Interviewer: The target is an EAL domain-containing protein from Clostridium: MSIENELEKILAEKSINTVFQPIVSLKNGFVIGYEALSRGPEGSPLYFPDKLFSTTEKYNKTWELEFLCRVKALKRQIQLIKINYYL

The starting nanobody, numbered sequentially along its chain, is: EVKLVESGGGLVQPGGSLRLSCAASGSISDFYTMGWYRQTPGKQRDLVADITSRGSTYYGDSVKGRFTISRDNTKNTVYLQMNSLKPEDTAVYYCYGRTYSGVEYWGQGTQVTVSS

Folding the sequences together gives this model.
């Protein structure tokens, strides 16, 4: 199995997962925001971010992955805001 | 812990130039991408310019030919040279970056005002 073929499959299927981690203020201990973490699909050899991102650089796919990550992070952030609003 | 700190904003007349800087507290070589967004009140953040670790760049359509992004790994800094500034370039400019660990970081923003 080619790692390049796996990368192309991930990009074509847009199978990037976004996880949000809370940012806590050191001044007052409150959650002041969230940072987005992007990773590949579970079970993939490109699941872990450092392998995923370095592989896109090797195969000149940096922009394709970055743009996908930004779109996914924005969509996920909107969902989280809507959930928190109704809770 | 990574921090991004912007500087170089200010007031400038139409047609003028400004150079923004974004300094990283860690090594800039840890960044997969870095770039600039801008935001006016009541609007979404707009992509201004991006640069990859290997120097490839991308620009928003409204700034192509007028703005230049660059990075200097020895100074741990990304620059945005803004030429031929217009009133519609008035915004808060945010530095951002994504590390190879997949984490996205944002600066606090610097105000750019283009007004006569």
């Amino acid at each position: 199995m080619s790692i390049e073929n796996e990368l192309e499959k991930i990009l074509a299927e847009k199978s990037i997962n976004t996880v949000f981690q809370p940012i806590v203020s050191l001044k007052n201990g409150f959650v002041i925001g969230y940072e987005a973490l992007s990773r590949g699909p579970e079970g993939s050899p490109l699941y872990f971010p450092d392998k995923l991102f370095s592989t896109t650089e090797k195969y000149n796919k940096t922009w394709e992955l970055e743009f996908l990550c930004r779109v996914k992070a924005l969509k996920r952030q909107i969902q989280l805001i809507k959930i928190n609003y109704y809770l | 812990e990574v921090k991004l700190v912007e500087s170089g904003g200010g007031l400038v007349q139409p047609g003028g130039s400004l150079r923004l800087s974004c300094a990283a507290s860690g090594s800039i070589s840890d960044f997969y991408t870095m770039g600039w967004y801008r935001q006016t009140p009541g609007k979404q953040r707009d992509l201004v310019a991006d640069i990859t670790s290997r120097g490839s760049t991308y620009y928003g359509d409204s700034v192509k030919g007028r703005f230049t992004i660059s990075r200097d790994n020895t100074k741990n800094t990304v620059y945005l040279q803004m030429n031929s500034l217009k009133p519609e370039d008035t915004a808060v400019y945010y530095c951002y970056g994504r590390t190879y660990s997949g984490v996205e970081y944002w600066g606090q923003g610097t105000q750019v005002t283009v007004s006569s």

Designer: Every structure and binding outcome here is a computational prediction, not an assay result.

Interviewer: Does the nanobody variant Thr33Asp/Thr52Tyr/Gly102Lys lose affinity?

Designer: Yes, predicted affinity falls sharply, with no reliable pose. Originally, Thr33 hydrogen-bonds to target Glu66, Thr52 rests against target Thr62, and Gly102 pairs backbones with target Ser38. Aspartate may repel Glu66, but no replacement is isolated.

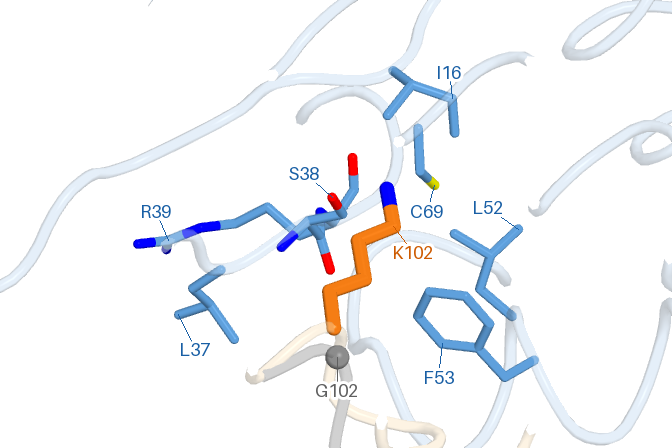
Gly102Lys overlaid on the earlier pose, with old residue gray, new orange, and target residues including Ser38 and Phe53 blue. The close-ups each come from a single predicted structure, whose polar contacts are dashed; the text counts only contacts that most of the models share.

Interviewer: Is binding lost with Thr33Asn/Arg54Tyr/Ser101Phe?

Designer: Yes, modelled binding declines steeply, leaving placement uncertain. Ser101 only grazes the target, whereas Thr33 and Arg54 engage target Glu66 and Glu57. Removing arginine's positive charge beside that acidic surface may contribute.

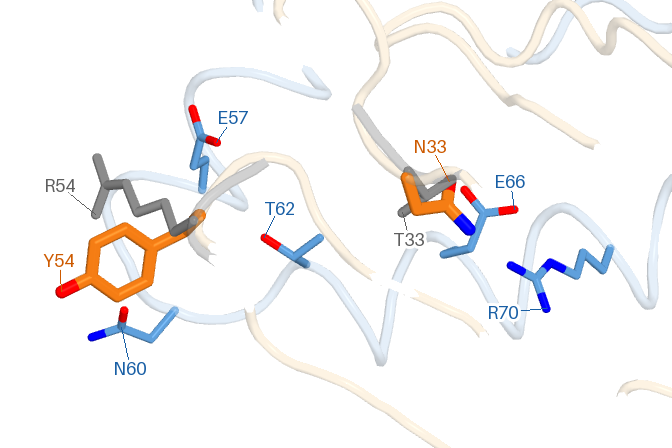
Arg54Tyr/Thr33Asn overlaid near target Glu57 and Glu66.

Interviewer: Say whether Tyr100Arg/Val103Pro hurts or helps binding.

Designer: It hurts predicted binding badly, and no convincing complex emerges. Tyr100 normally lies against target Phe53, Ser54 and Glu57, and Val103 against target Glu35. Arginine lacks the aromatic ring, while proline may distort the loop.

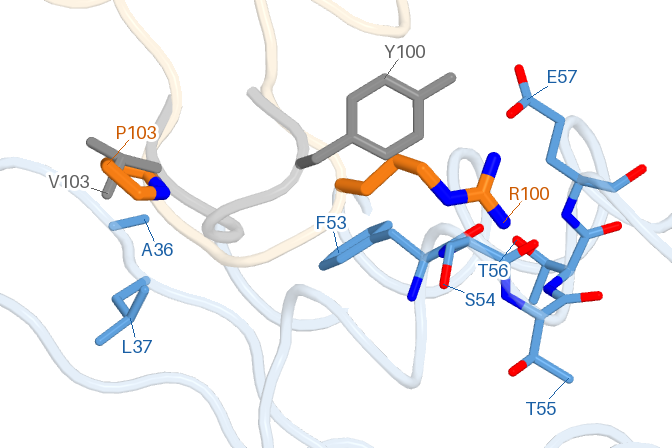
Tyr100Arg/Val103Pro overlaid near target Ala36, Phe53 and Glu57.

Interviewer: After Arg98Ile/Ser101Asn, does the binder attach better?

Designer: No, it is predicted to attach about as before, but in a different pose. Arg98's salt bridge to target Glu66 gives way to isoleucine packing against target Val71 and Leu74, while Asn101 brushes target Lys82. The starting design remains the incumbent.

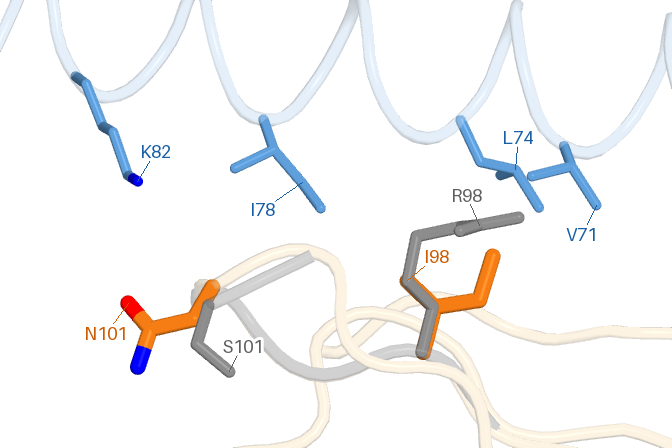
Arg98Ile/Ser101Asn near target Val71, Leu74 and Lys82, with the old binder superimposed.

Interviewer: Does the Tyr100Arg/Gly102Asp variant lose affinity?

Designer: Yes, much predicted affinity is lost, with no dependable pose. The ring against target Phe53 is removed again, and aspartate may disturb glycine's backbone pairing with target Ser38.

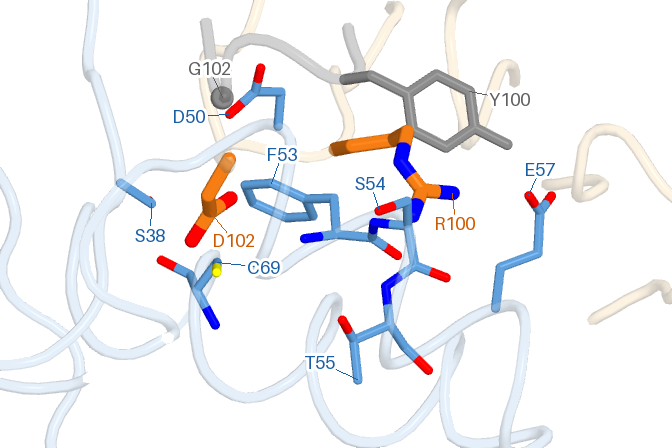
Tyr100Arg/Gly102Asp overlaid near target Ser38 and Phe53.

Interviewer: Is binding lost with Tyr58Phe/Tyr96Ser/Glu104Lys?

Designer: Yes, computed binding drops severely, and the new contacts are uncertain. In the incumbent, these positions meet target Trp63, Arg70 and Ala36, respectively. Serine may leave a gap, and lysine may repel Arg70.

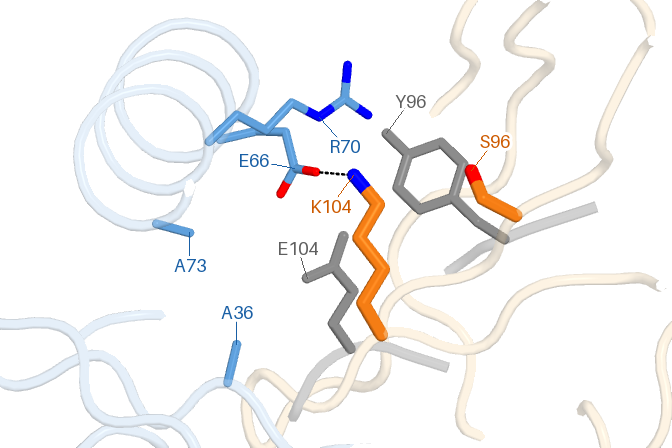
Glu104Lys/Tyr96Ser beside target Ala36 and Arg70.

Interviewer: Say whether Tyr58Ile/Tyr96Trp hurts or helps.

Designer: It helps predicted binding, and this variant becomes the incumbent. Ile58 keeps the contact with target Trp63 and adds target Phe67. Trp96 lies against target Glu66, replacing tyrosine's hydrogen bond to target Arg70. Binder Arg54 gains a hydrogen bond to target Asn60, while Tyr100 and Gly102 lose backbone bonds. Broader hydrophobic packing may outweigh those losses, though neither replacement is tested alone.

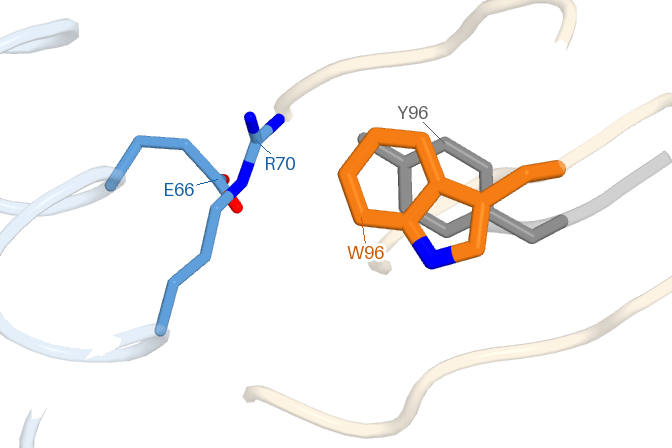
Tyr96Trp beside target Glu66 and Arg70.

Interviewer: After Thr33Ala/Trp96Met, does the binder attach better?

Designer: No, it is predicted to attach far less well, without a credible pose. Both outgoing residues touch target Glu66, and losing threonine's hydrogen bond together with tryptophan's broad surface may be too costly in this design.

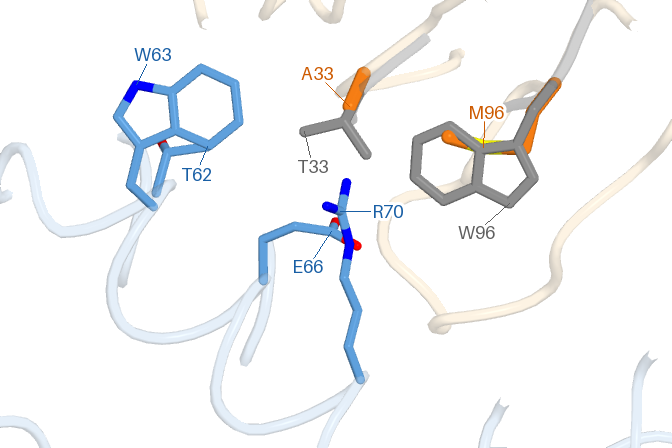
Thr33Ala/Trp96Met overlaid near target Glu66 and Arg70.

Interviewer: Does the Thr52Tyr/Ser56Phe/Ile58Met variant lose affinity?

Designer: Yes, expected affinity plunges, and placement is unresolved. All three outgoing residues touch target Trp63, with Ser56 hydrogen-bonding to it. Two added rings could crowd that patch.

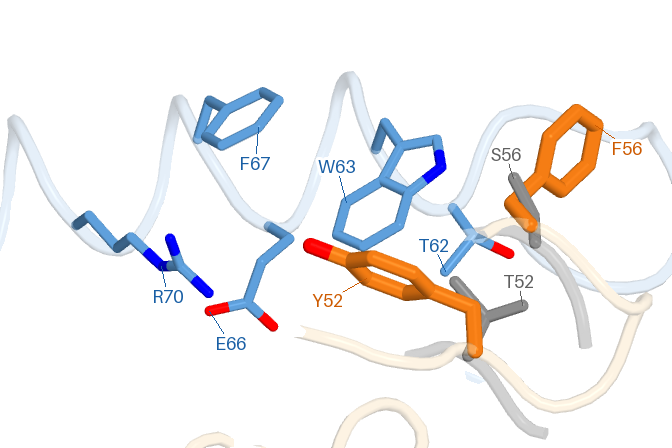
Ser56Phe/Thr52Tyr overlaid near target Thr62, Trp63 and Phe67.

Interviewer: Is binding lost with Tyr32Phe/Ser53Thr/Ser56Tyr?

Designer: Yes, predicted binding declines greatly, with no trustworthy geometry. Tyr32 hydrogen-bonds to target Thr56 and Thr62, and phenylalanine lacks its hydroxyl. The serines bond to target Glu57 and Trp63, where larger residues may fit poorly.

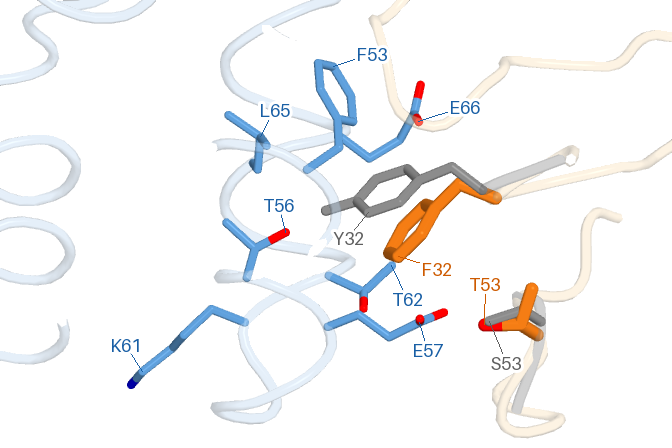
Tyr32Phe/Ser53Thr overlaid near target Thr56, Glu57 and Thr62.

Interviewer: Say whether Asp50Leu/Thr99Ile/Val103Ile hurts or helps.

Designer: It hurts modelled binding greatly. Leu50 still touches target Trp63 but forfeits the salt bridge to target Arg70. Ile99 makes no consistent contact, and Ile103 only skims target Glu35, where valine packs. Binder Tyr32 also loses both hydrogen bonds, suggesting wider disruption.

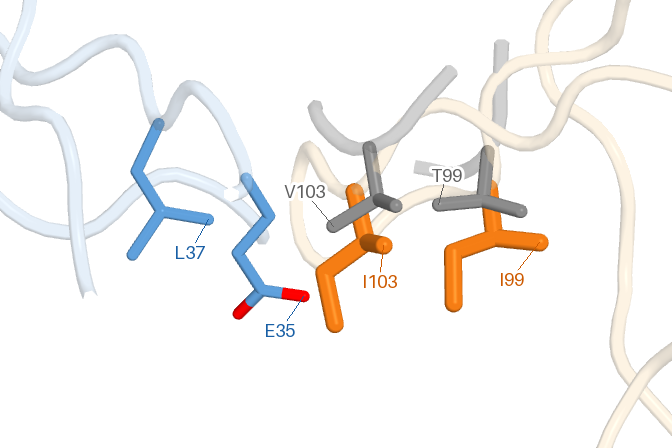
Val103Ile/Thr99Ile with target Glu35 and Leu37.

Interviewer: After Thr33Arg/Tyr100Gln, does the binder attach better?

Designer: No, predicted attachment is much weaker, with no clear pose. Arginine might complement target Glu66 in charge yet be too long for threonine's place, and glutamine removes the ring against target Phe53.

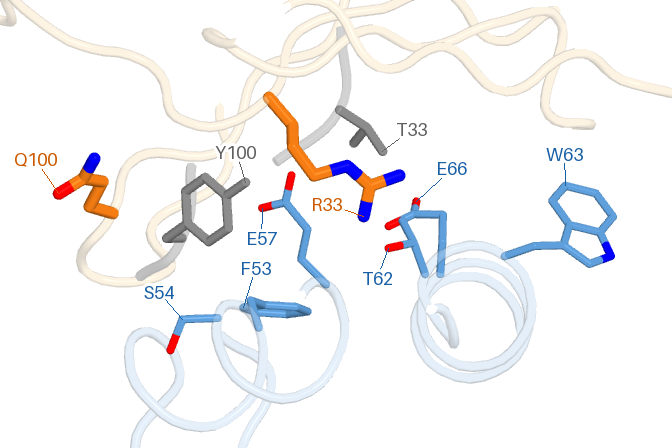
Tyr100Gln/Thr33Arg with target Phe53, Glu57 and Glu66.

Interviewer: Does the Asp30Arg/Asp50Gly/Ser101Gly variant lose affinity?

Designer: No, it gains predicted affinity and becomes the incumbent. Positions 30 and 101 make little or no contact before or after, and Gly50 gives up the salt bridge to target Arg70. However, binder Thr33 and Leu47 now reach target Trp63 and Phe67, and binder Arg98 hydrogen-bonds to target Ser38. The glycines may let neighbors settle closer, though individual contributions are unknown.

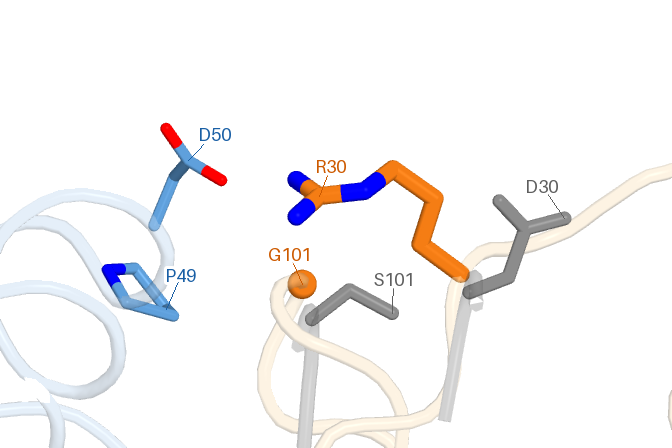
Ser101Gly/Asp30Arg with target Pro49 and Asp50.

Interviewer: Is binding lost with Ser56Asp/Tyr100Leu?

Designer: Yes, computed binding declines. Asp56 loses serine's hydrogen bond to target Trp63. Leu100 makes only a backbone bond to target Asp50, without tyrosine's contacts to target Phe53, Ser54 and Glu57. Rearranged contacts at binder Tyr32 apparently do not compensate.

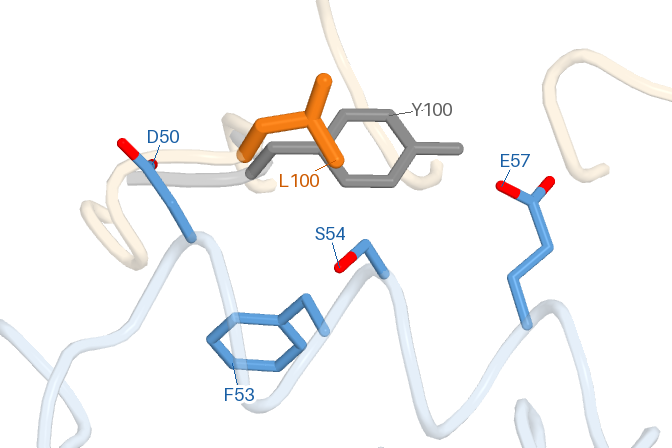
Tyr100Leu beside target Asp50, Phe53 and Glu57.

Interviewer: Say whether Thr33Ala/Trp96Met hurts or helps on this incumbent.

Designer: It helps predicted binding and is carried forward. Ala33 still touches target Glu66 without the hydrogen bond, Met96 shifts packing from there to target Arg70, and binder Gln44 reaches target Leu74. The same pair fares badly without Asp30Arg/Asp50Gly/Ser101Gly, so background matters. Perhaps removing binder Asp50 frees target Arg70 to lie against flexible methionine.

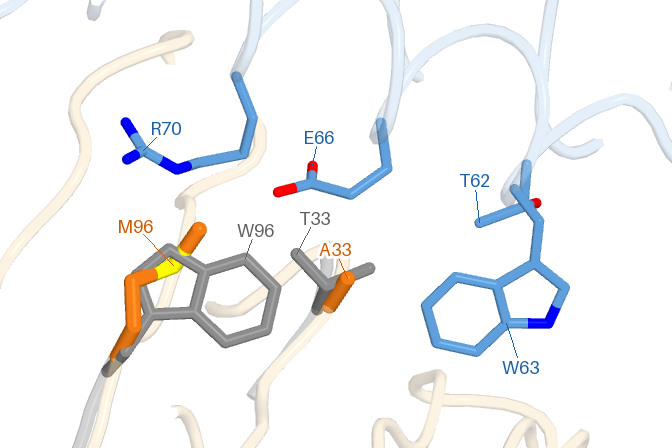
Thr33Ala/Trp96Met beside target Glu66 and Arg70.

Interviewer: After Tyr32Trp/Ile51Met/Ser53Val, does the binder attach better?

Designer: No, modelled attachment is far poorer, with no reliable arrangement. Ile51 hardly meets the target, but tryptophan may overfill Tyr32's place against target Phe53 and Thr62, and valine cannot reproduce serine's hydrogen bond to target Glu57.

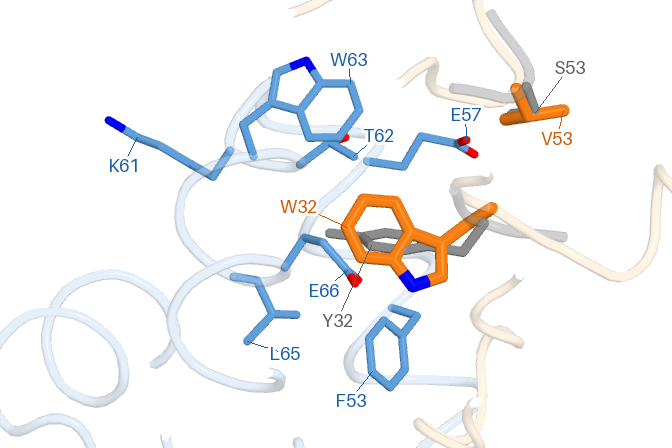
Tyr32Trp/Ser53Val overlaid near target Phe53, Glu57 and Thr62.

Interviewer: Does the Gly50Asp/Tyr100Arg variant lose affinity?

Designer: Yes, predicted affinity drops heavily, leaving the pose undetermined. Tyrosine's fit against target Phe53 and Glu57 is sacrificed, and restoring aspartate may crowd target Trp63, which glycine only brushes.

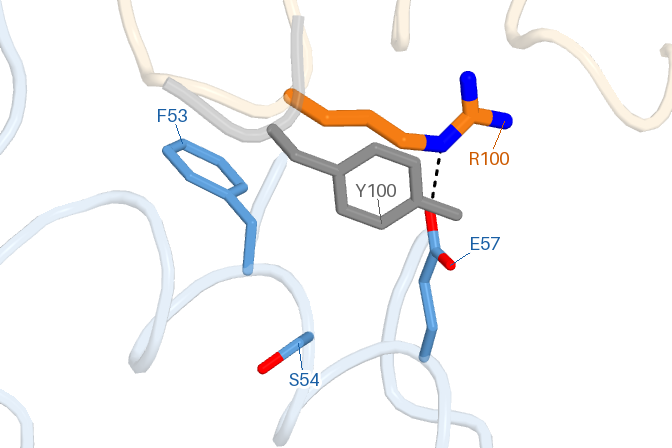
Tyr100Arg beside target Phe53, Ser54 and Glu57.

Interviewer: Is binding lost with Ser53Thr/Glu104His?

Designer: Yes, expected binding declines sharply. Thr53 preserves the hydrogen bond to target Glu57, but His104 loses glutamate's salt bridge to target Arg70 and backbone bond to target Ala36. Binder Met96 also leaves Arg70. Histidine seems the likelier cause.

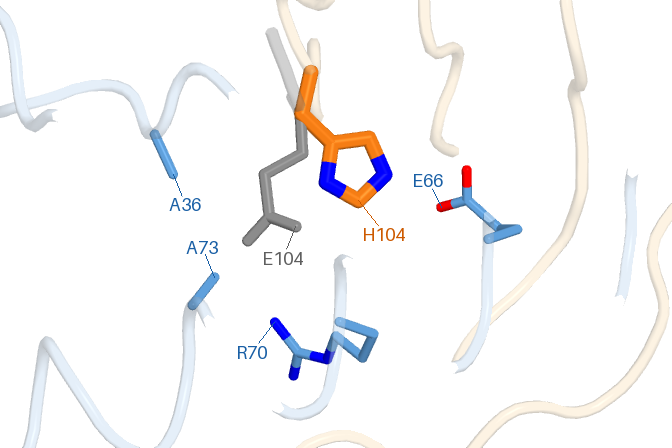
Glu104His beside target Ala36, Glu66 and Arg70.

Interviewer: Say whether Val103Arg/Glu104His hurts or helps.

Designer: It hurts predicted binding severely. Arg103 adds a salt bridge to target Glu35 and a hydrogen bond to target Gln21, yet His104 again loses the bonds to target Ala36 and Arg70. Those seem to matter more than the gains.

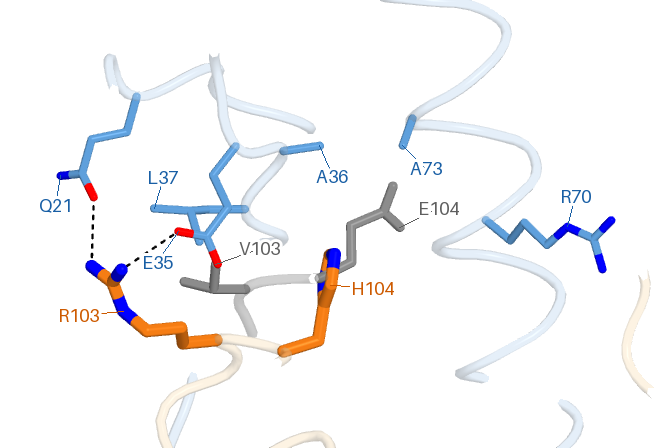
Val103Arg/Glu104His with target Gln21, Glu35, Ala36 and Arg70.

Interviewer: Which design is best overall?

Designer: The incumbent, carrying Asp30Arg/Thr33Ala/Asp50Gly/Tyr58Ile/Tyr96Met/Ser101Gly, is predicted to bind far better than the start, with moderate confidence in its interface: EVKLVESGGGLVQPGGSLRLSCAASGSISRFYAMGWYRQTPGKQRDLVAGITSRGSTIYGDSVKGRFTISRDNTKNTVYLQMNSLKPEDTAVYYCMGRTYGGVEYWGQGTQVTVSS

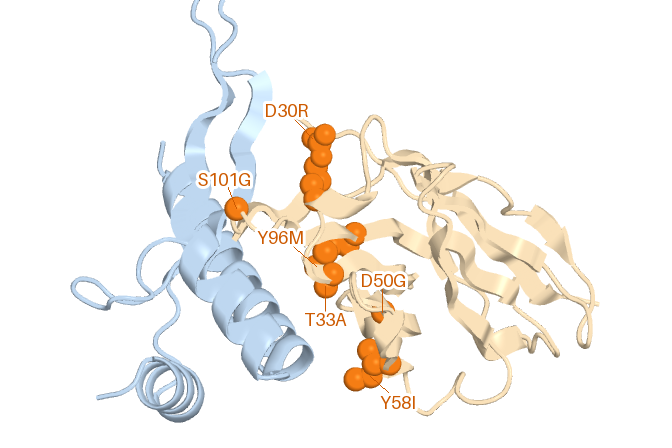
The final complex, with target pale blue, binder pale orange, and side chains differing from the start as orange spheres.

Interviewer: What does this target want from a binder?

Designer: The predictions favor tyrosines at binder positions 32 and 100, combining hydrogen bonds with aromatic packing against target Phe53. Around target Trp63 and Phe67, they favor small Thr52 and Ser56 alongside aliphatic Leu47 and Ile58. Binder Arg98 and Glu104 complement the charges of target Glu66 and Arg70, while binder Ser53 and Arg54 hydrogen-bond to target Glu57. In the final model, binder Gly102 and Glu104 pair backbones with the target strand at Ser38 and Ala36.

Binder Ala33 and Met96 are favored only in the background containing Arg30, Gly50 and Gly101. The predictions discourage bulky rings at 52 or 56 and replacing Tyr32, Tyr100, Gly102 or Glu104, although each preference is inferred from replacements made in combination.